Scientist: The target is a Suppressor of fused-like domain-containing protein from Mycobacteriales, possibly just one domain: MASTSLSPDLRAWAQAAGYTTLDDDADAIELRPLNGANTRYHLRPHGNQGVVLARTEPDTDPDEHIVLLIASPKVVEHHLYSLFGDDIREDLALPYLQLPWAHSDLAPGYTLGAGAEESQVLVHHSRGAIATAPDPAFALLTLVPLSHLLGFSAADLRRAFMAEDGAPLLSNGYYAPR

The starting design is a 75-residue minibinder: MRRRRYQKLLFDAERAVAALRFLLERRDDPDAIIYAMRDVLDEYRHSPIFHRVLHETARRYNGEVADRIDEYFAR

This is the structural model for those sequences.
Amino acid sequence: MASTSLSPDLRAWAQAAGYTTLDDDADAIELRPLNGANTRYHLRPHGNQGVVLARTEPDTDPDEHIVLLIASPKVVEHHLYSLFGDDIREDLALPYLQLPWAHSDLAPGYTLGAGAEESQVLVHHSRGAIATAPDPAFALLTLVPLSHLLGFSAADLRRAFMAEDGAPLLSNGYYAPR
Amino acid sequence: MRRRRYQKLLFDAERAVAALRFLLERRDDPDAIIYAMRDVLDEYRHSPIFHRVLHETARRYNGEVADRIDEYFAR
């Protein structure tokens, strides 16, 4: 419920992207590449209901990089469908899927707010804070696409990342209405 | 050691942002900062991701450097 957990469908998607999931005793999850690549992802509890998504590159960088601080597990999974979708597309020799990420591309009902230490917060008009990007330089790249991903089902996202043109997420290179 | 193309792009972008921050904290001269960053700027001059993240980094410290970055990516 409030623990760090991934659905069976997302675990299968990660495995299709070449990542195994490793659960540990602290309710943390490591997503480790099977092919010897250096990038690992980590999910762990943050506060009462939140989740941290972090990245490490153990062979080249001693520091953990926090990607997102996330309000709920569902939000985590929507982001991860996109994150691993890029890897799946690379394995299938599909073109990189360009997700518009200008501030003006935010989905209706979302705004960006300021958080602690120059972080940026994706805010939904009725649901409040959704996710925080700790590094303002990269905030638009993650939070703007996320605002659209949250409007689609997991099945639609899987279909989008398997489609050359990104349908139903994209239409003619831009976010489709649901 | 292998990196996927997008992971490599993000890793390189994070290092570039860190390098730019280091310069911005210690230098006032936009020409000197751009010159110091030239290898990164040349390698990634066609990357909208690098353009955006370097611009956003610079804009928070020195708007003139951010403008010079935009000029570099427009060439």

Where do they meet?

Colleague: The binder's N-terminal loop and the start of helix 1 face the target's acidic Asp87, Glu90 and Asp91. Further along, helices 1 and 3 meet its largely nonpolar Trp101, Pro136, Ala137, Phe138, Leu140 and Leu141. All structures and binding effects here are computed, not measured.

Scientist: What does R4Q do in the N-terminal loop?

Colleague: Predicted affinity falls. The binder's Arg4 forms salt bridges with the target's Asp87 and Asp91, which neutral glutamine cannot do. The variant has no reliable pose, so its contacts are uncertain.

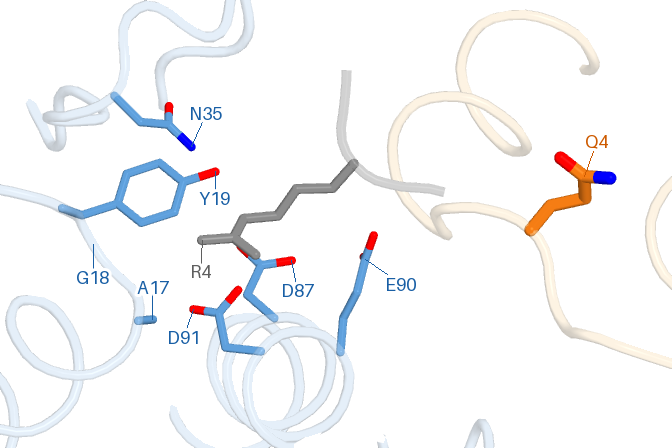
R4Q overlaid on the earlier pose near Asp87 and Asp91, with the old side chain gray, the new one orange and target residues blue. Each close-up shows one of several predicted models, with close polar atoms joined by dashes; some don't hold up in repeat predictions, and the text doesn't count them.

Scientist: And R4K+E14T, which also alters helix 1?

Colleague: It is a poorer predicted binder. Lysine stays positive but only grazes the acidic patch. Threonine reduces Glu14's salt bridge with the target's Arg55 to a hydrogen bond and trades packing on Phe138 for His65. Either substitution could be responsible.

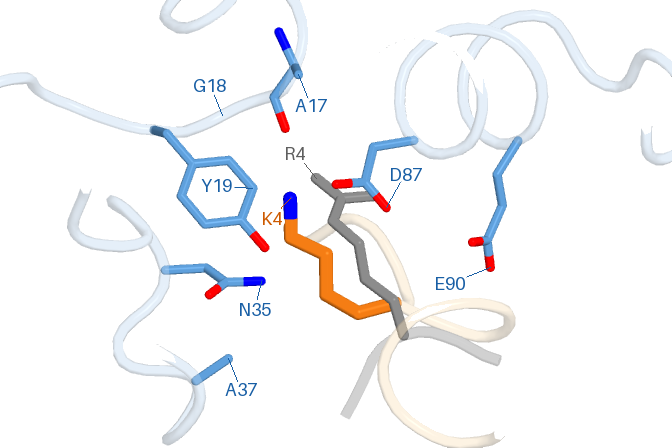
R4K near the target's Ala17, Asp87 and Glu90.

Scientist: How about Q7K+F11L+R60L, across helices 1 and 3?

Colleague: The set is predicted to be neutral, so the starting design remains the running best. Lys7 gives up a hydrogen bond to the target's Tyr19 for a salt bridge with Asp87. Leu11 rests against the target's Arg55 and Glu57, and Leu60 keeps the Pro136 contact. Gains and losses may cancel.

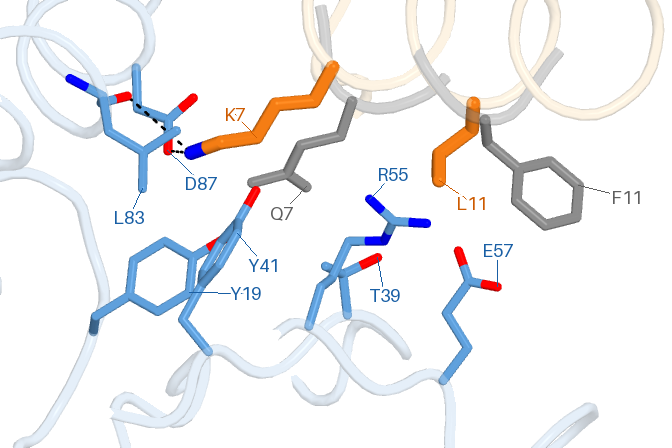
Q7K and F11L with the target's Tyr19, Arg55, Glu57 and Asp87.

Scientist: What happens with E56V in helix 3?

Colleague: Predicted affinity rises, and this becomes the running best. Glutamate hardly reaches the target's Ala137, whereas valine packs against it. A small hydrophobic group probably suits that surface better than a charge.

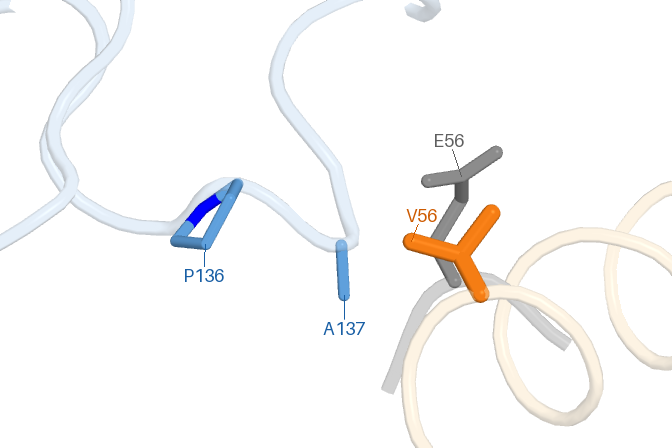
E56V beside the target's Pro136 and Ala137.

Scientist: And R5Y, at the start of helix 1?

Colleague: It is predicted to be strongly deleterious, with no dependable pose. The binder's Arg5 pairs with the target's Asp86 and hydrogen-bonds to the Leu94 backbone. Tyrosine's uncharged ring probably cannot replace that arrangement.

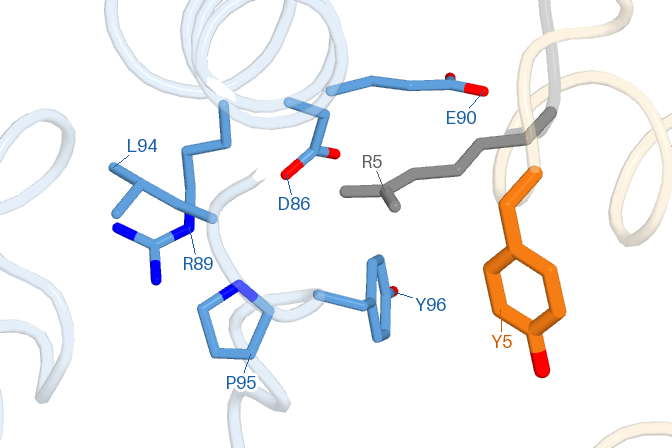
R5Y near the target's Asp86, Glu90, Leu94 and Tyr96.

Scientist: What about I49V in helix 3?

Colleague: Predicted affinity holds steady, and the running best keeps isoleucine. Both side chains touch the target's Trp101 and Leu141, so the extra carbon seems dispensable.

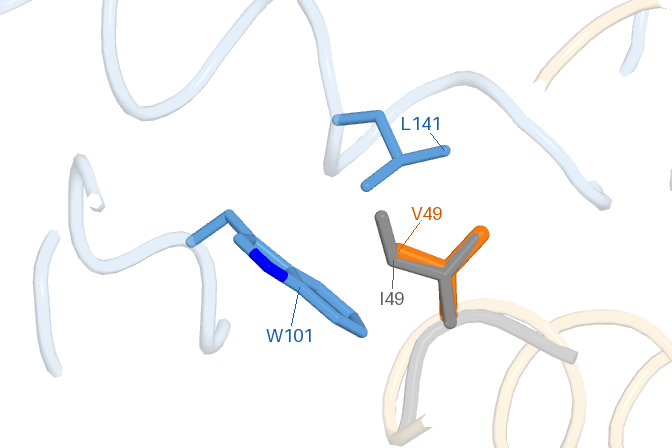
I49V with the target's Trp101 and Leu141.

Scientist: In the same helix, R52E+V53P?

Colleague: That is a far poorer predicted binder, and its placement is uncertain. The original residues lie against the target's Trp101 and Phe138. Proline may distort the helix, and glutamate may suit the tryptophan poorly, but their effects cannot be separated.

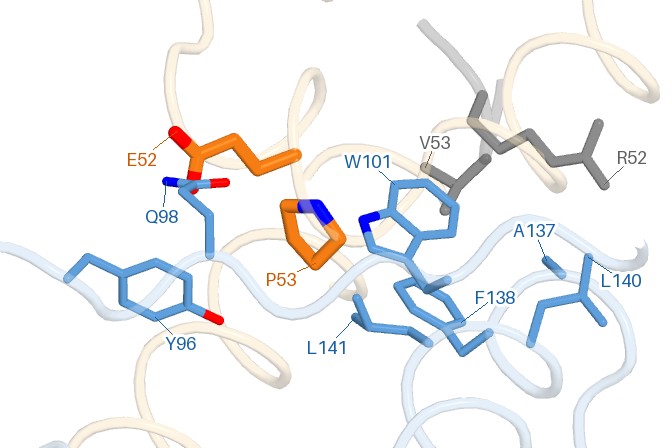
R52E+V53P overlaid on the earlier pose near the target's Trp101 and Phe138.

Scientist: How does R4H+E14A fare?

Colleague: Predicted affinity falls sharply, and no convincing pose emerges. Mostly neutral histidine and tiny alanine would forfeit salt bridges at two places, the target's acidic patch and its Arg55.

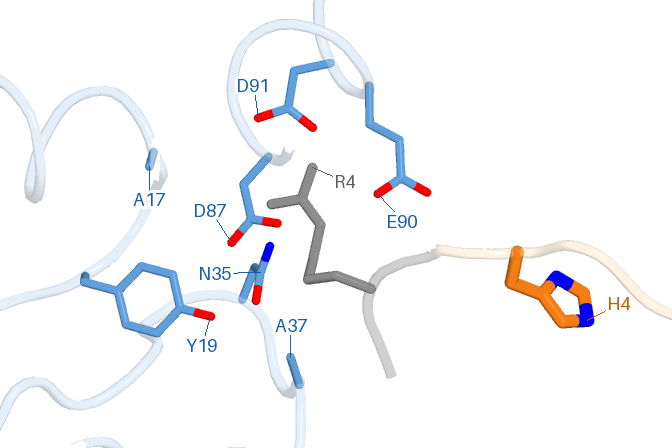
R4H overlaid on the earlier pose near the target's Asp87, Glu90 and Asp91.

Scientist: And E14D alone?

Colleague: It is predicted to be severely deleterious, leaving the pose in doubt. The binder's Glu14 both pairs with the target's Arg55 and packs against Phe138. Aspartate has the same charge but is one carbon shorter, so reach probably matters.

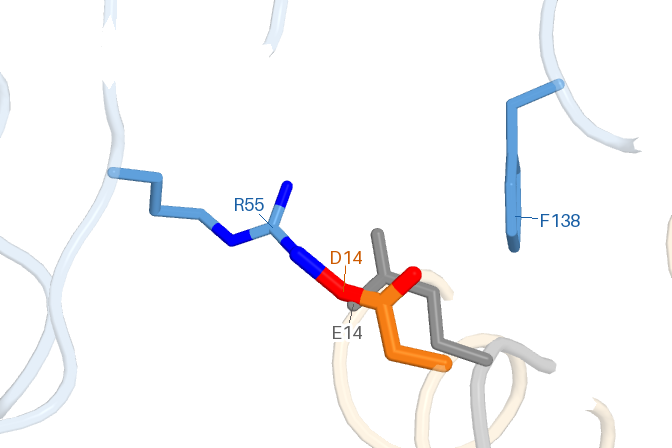
E14D with the target's Arg55 and Phe138.

Scientist: What does R5Q give?

Colleague: A much poorer predicted binder, again without a trustworthy pose. Glutamine can hydrogen-bond but cannot form a salt bridge with the target's Asp86. Together with the tyrosine result, that suggests arginine's charge or shape is needed.

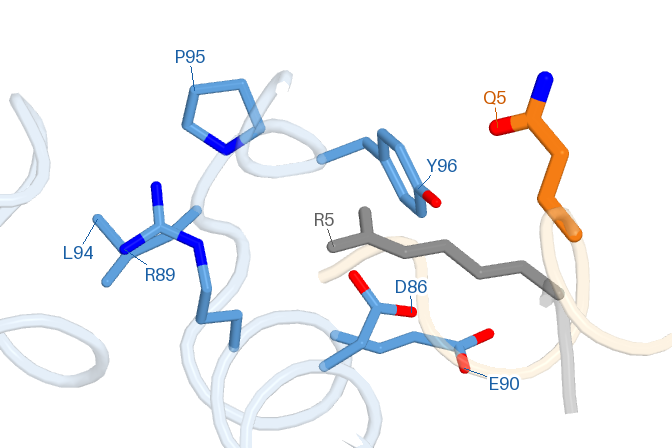
R5Q overlaid on the earlier pose near the target's Asp86 and Glu90.

Scientist: And R3L, in the N-terminal loop?

Colleague: Predicted affinity drops. The binder's Arg3 makes a salt bridge with the target's Glu57 and a hydrogen bond to Thr60, while leucine finds no lasting partner. The binder's Met1 also loses its packing, so the tail may loosen.

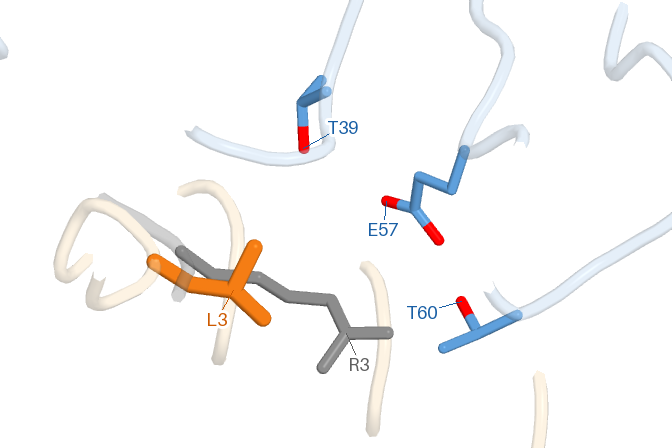
R3L near the target's Thr39, Glu57 and Thr60.

Scientist: What about R3Q+R26H+V53S, spanning the loop and both contacting helices?

Colleague: The combination is predicted to be beneficial and is carried forward. Gln3 also loses arginine's contacts, and position 26 stays clear of the target. Ser53 touches the target's Ala137 as well as Phe138, and the binder's Val56 now reaches Pro136. A closer fit of helix 3 may compensate, but no single substitution can take the credit.

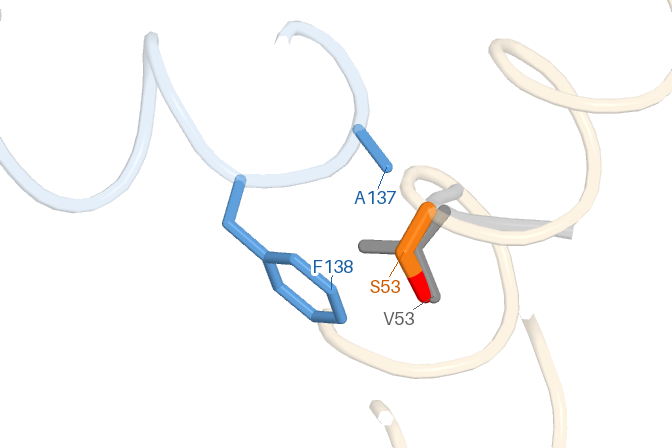
V53S against the target's Ala137 and Phe138.

Scientist: Then R52H, in helix 3?

Colleague: It is a better predicted binder and takes over as the running best. Histidine keeps arginine's contact with the target's Trp101 and adds Leu140. Its compact ring plausibly fits well between them.

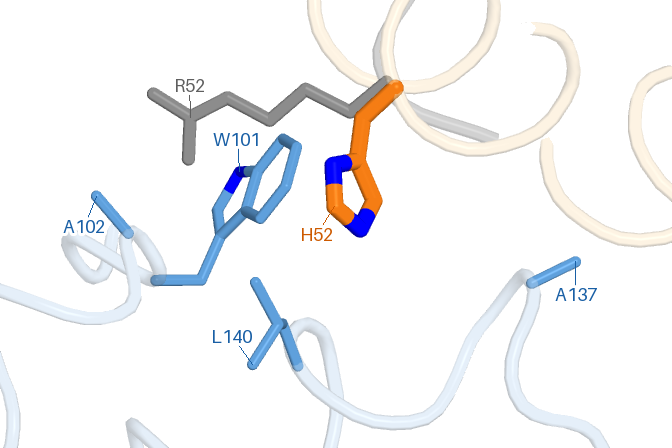
R52H with the target's Trp101 and Leu140.

Scientist: How does F11R+R60L do?

Colleague: Predicted affinity rises, so both join the running best. Where phenylalanine only packs, Arg11 forms a salt bridge with the target's Glu57, despite the like-charged Arg55 nearby. Leu60 still touches the target's Glu118 but loses the salt bridge to it and the Pro136 contact. Arg11 is the likelier contributor, though neither is tested alone.

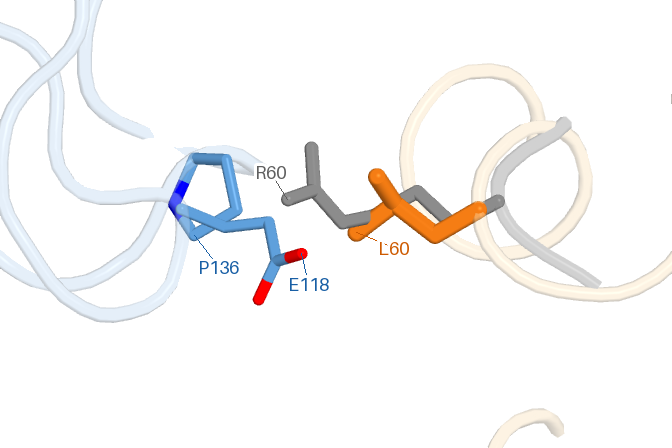
R60L near the target's Glu118 and Pro136.

Scientist: And R2W+E14Q+P48M, in the loop and helices 1 and 3?

Colleague: Predicted affinity falls steeply. Trp2 gains packing on the target's Asn35 and Ala37, and Met48 keeps the Trp101 contact. Gln14 still touches Phe138 but offers Arg55 only a hydrogen bond. The lost salt bridge is a plausible cause, though the other substitutions may contribute.

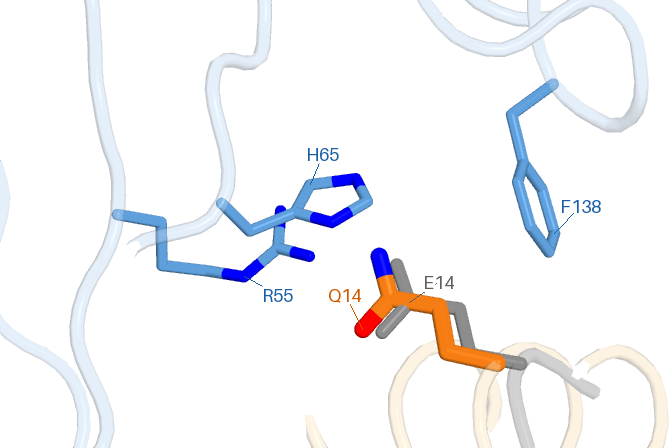
E14Q with the target's Arg55, His65 and Phe138.

Scientist: What comes of R4E+E14T+H52L?

Colleague: It is predicted to be highly deleterious, and the pose shifts. Glu4 leaves the target's acidic patch, probably repelled. Thr14 keeps only a hydrogen bond in place of the Arg55 salt bridge, and Leu52 exchanges the target's Trp101 for Leu141. All three could play a part.

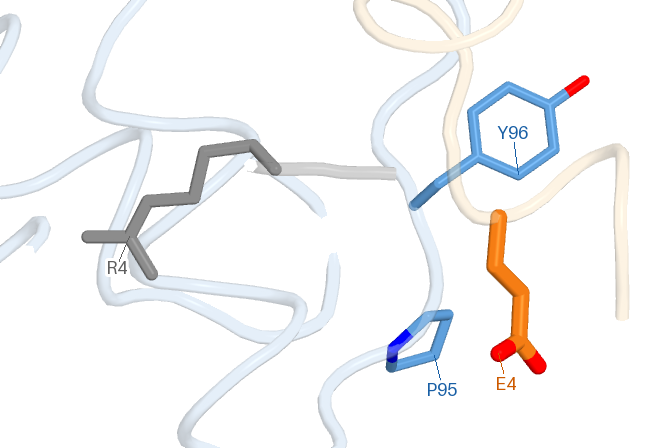
R4E near the target's Pro95 and Tyr96, with the old binder overlaid on the new pose.

Scientist: Which design is best overall?

Colleague: The one carrying R3Q+F11R+R26H+R52H+V53S+E56V+R60L. It is a far better predicted binder than the start, with a confidently modelled interface: MRQRRYQKLLRDAERAVAALRFLLEHRDDPDAIIYAMRDVLDEYRHSPIFHHSLHVTARLYNGEVADRIDEYFAR

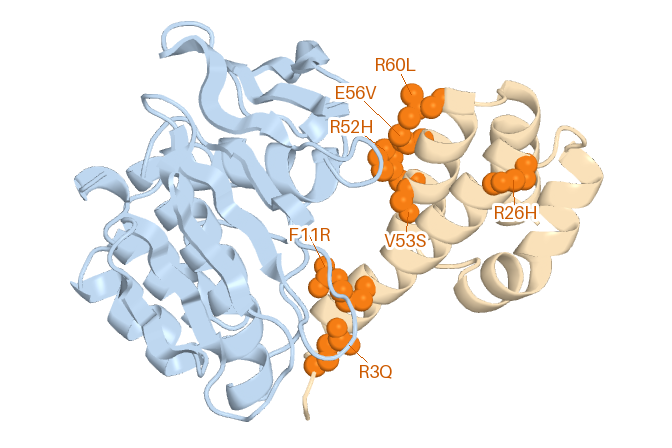
The final complex, with the target pale blue, the binder pale orange and side chains that differ from the start as orange spheres.

Scientist: So what does this target want from a binder?

Colleague: The predictions favor arginine at binder positions 4 and 5 for the acidic patch, and glutamate at 14 to span Arg55 and Phe138. Arginine at 11 appears to suit the target's Glu57, and the binder's Val17 and Arg21 keep their contacts with Phe138 and Asp135 respectively.

Along helix 3, they favor compact side chains against the nonpolar surface: isoleucine or valine at 49, histidine at 52, valine at 56 and perhaps serine at 53. They argue against replacing Arg4 or Arg5, shortening or neutralizing Glu14, leucine at 3, and combining glutamate at 52 with proline at 53.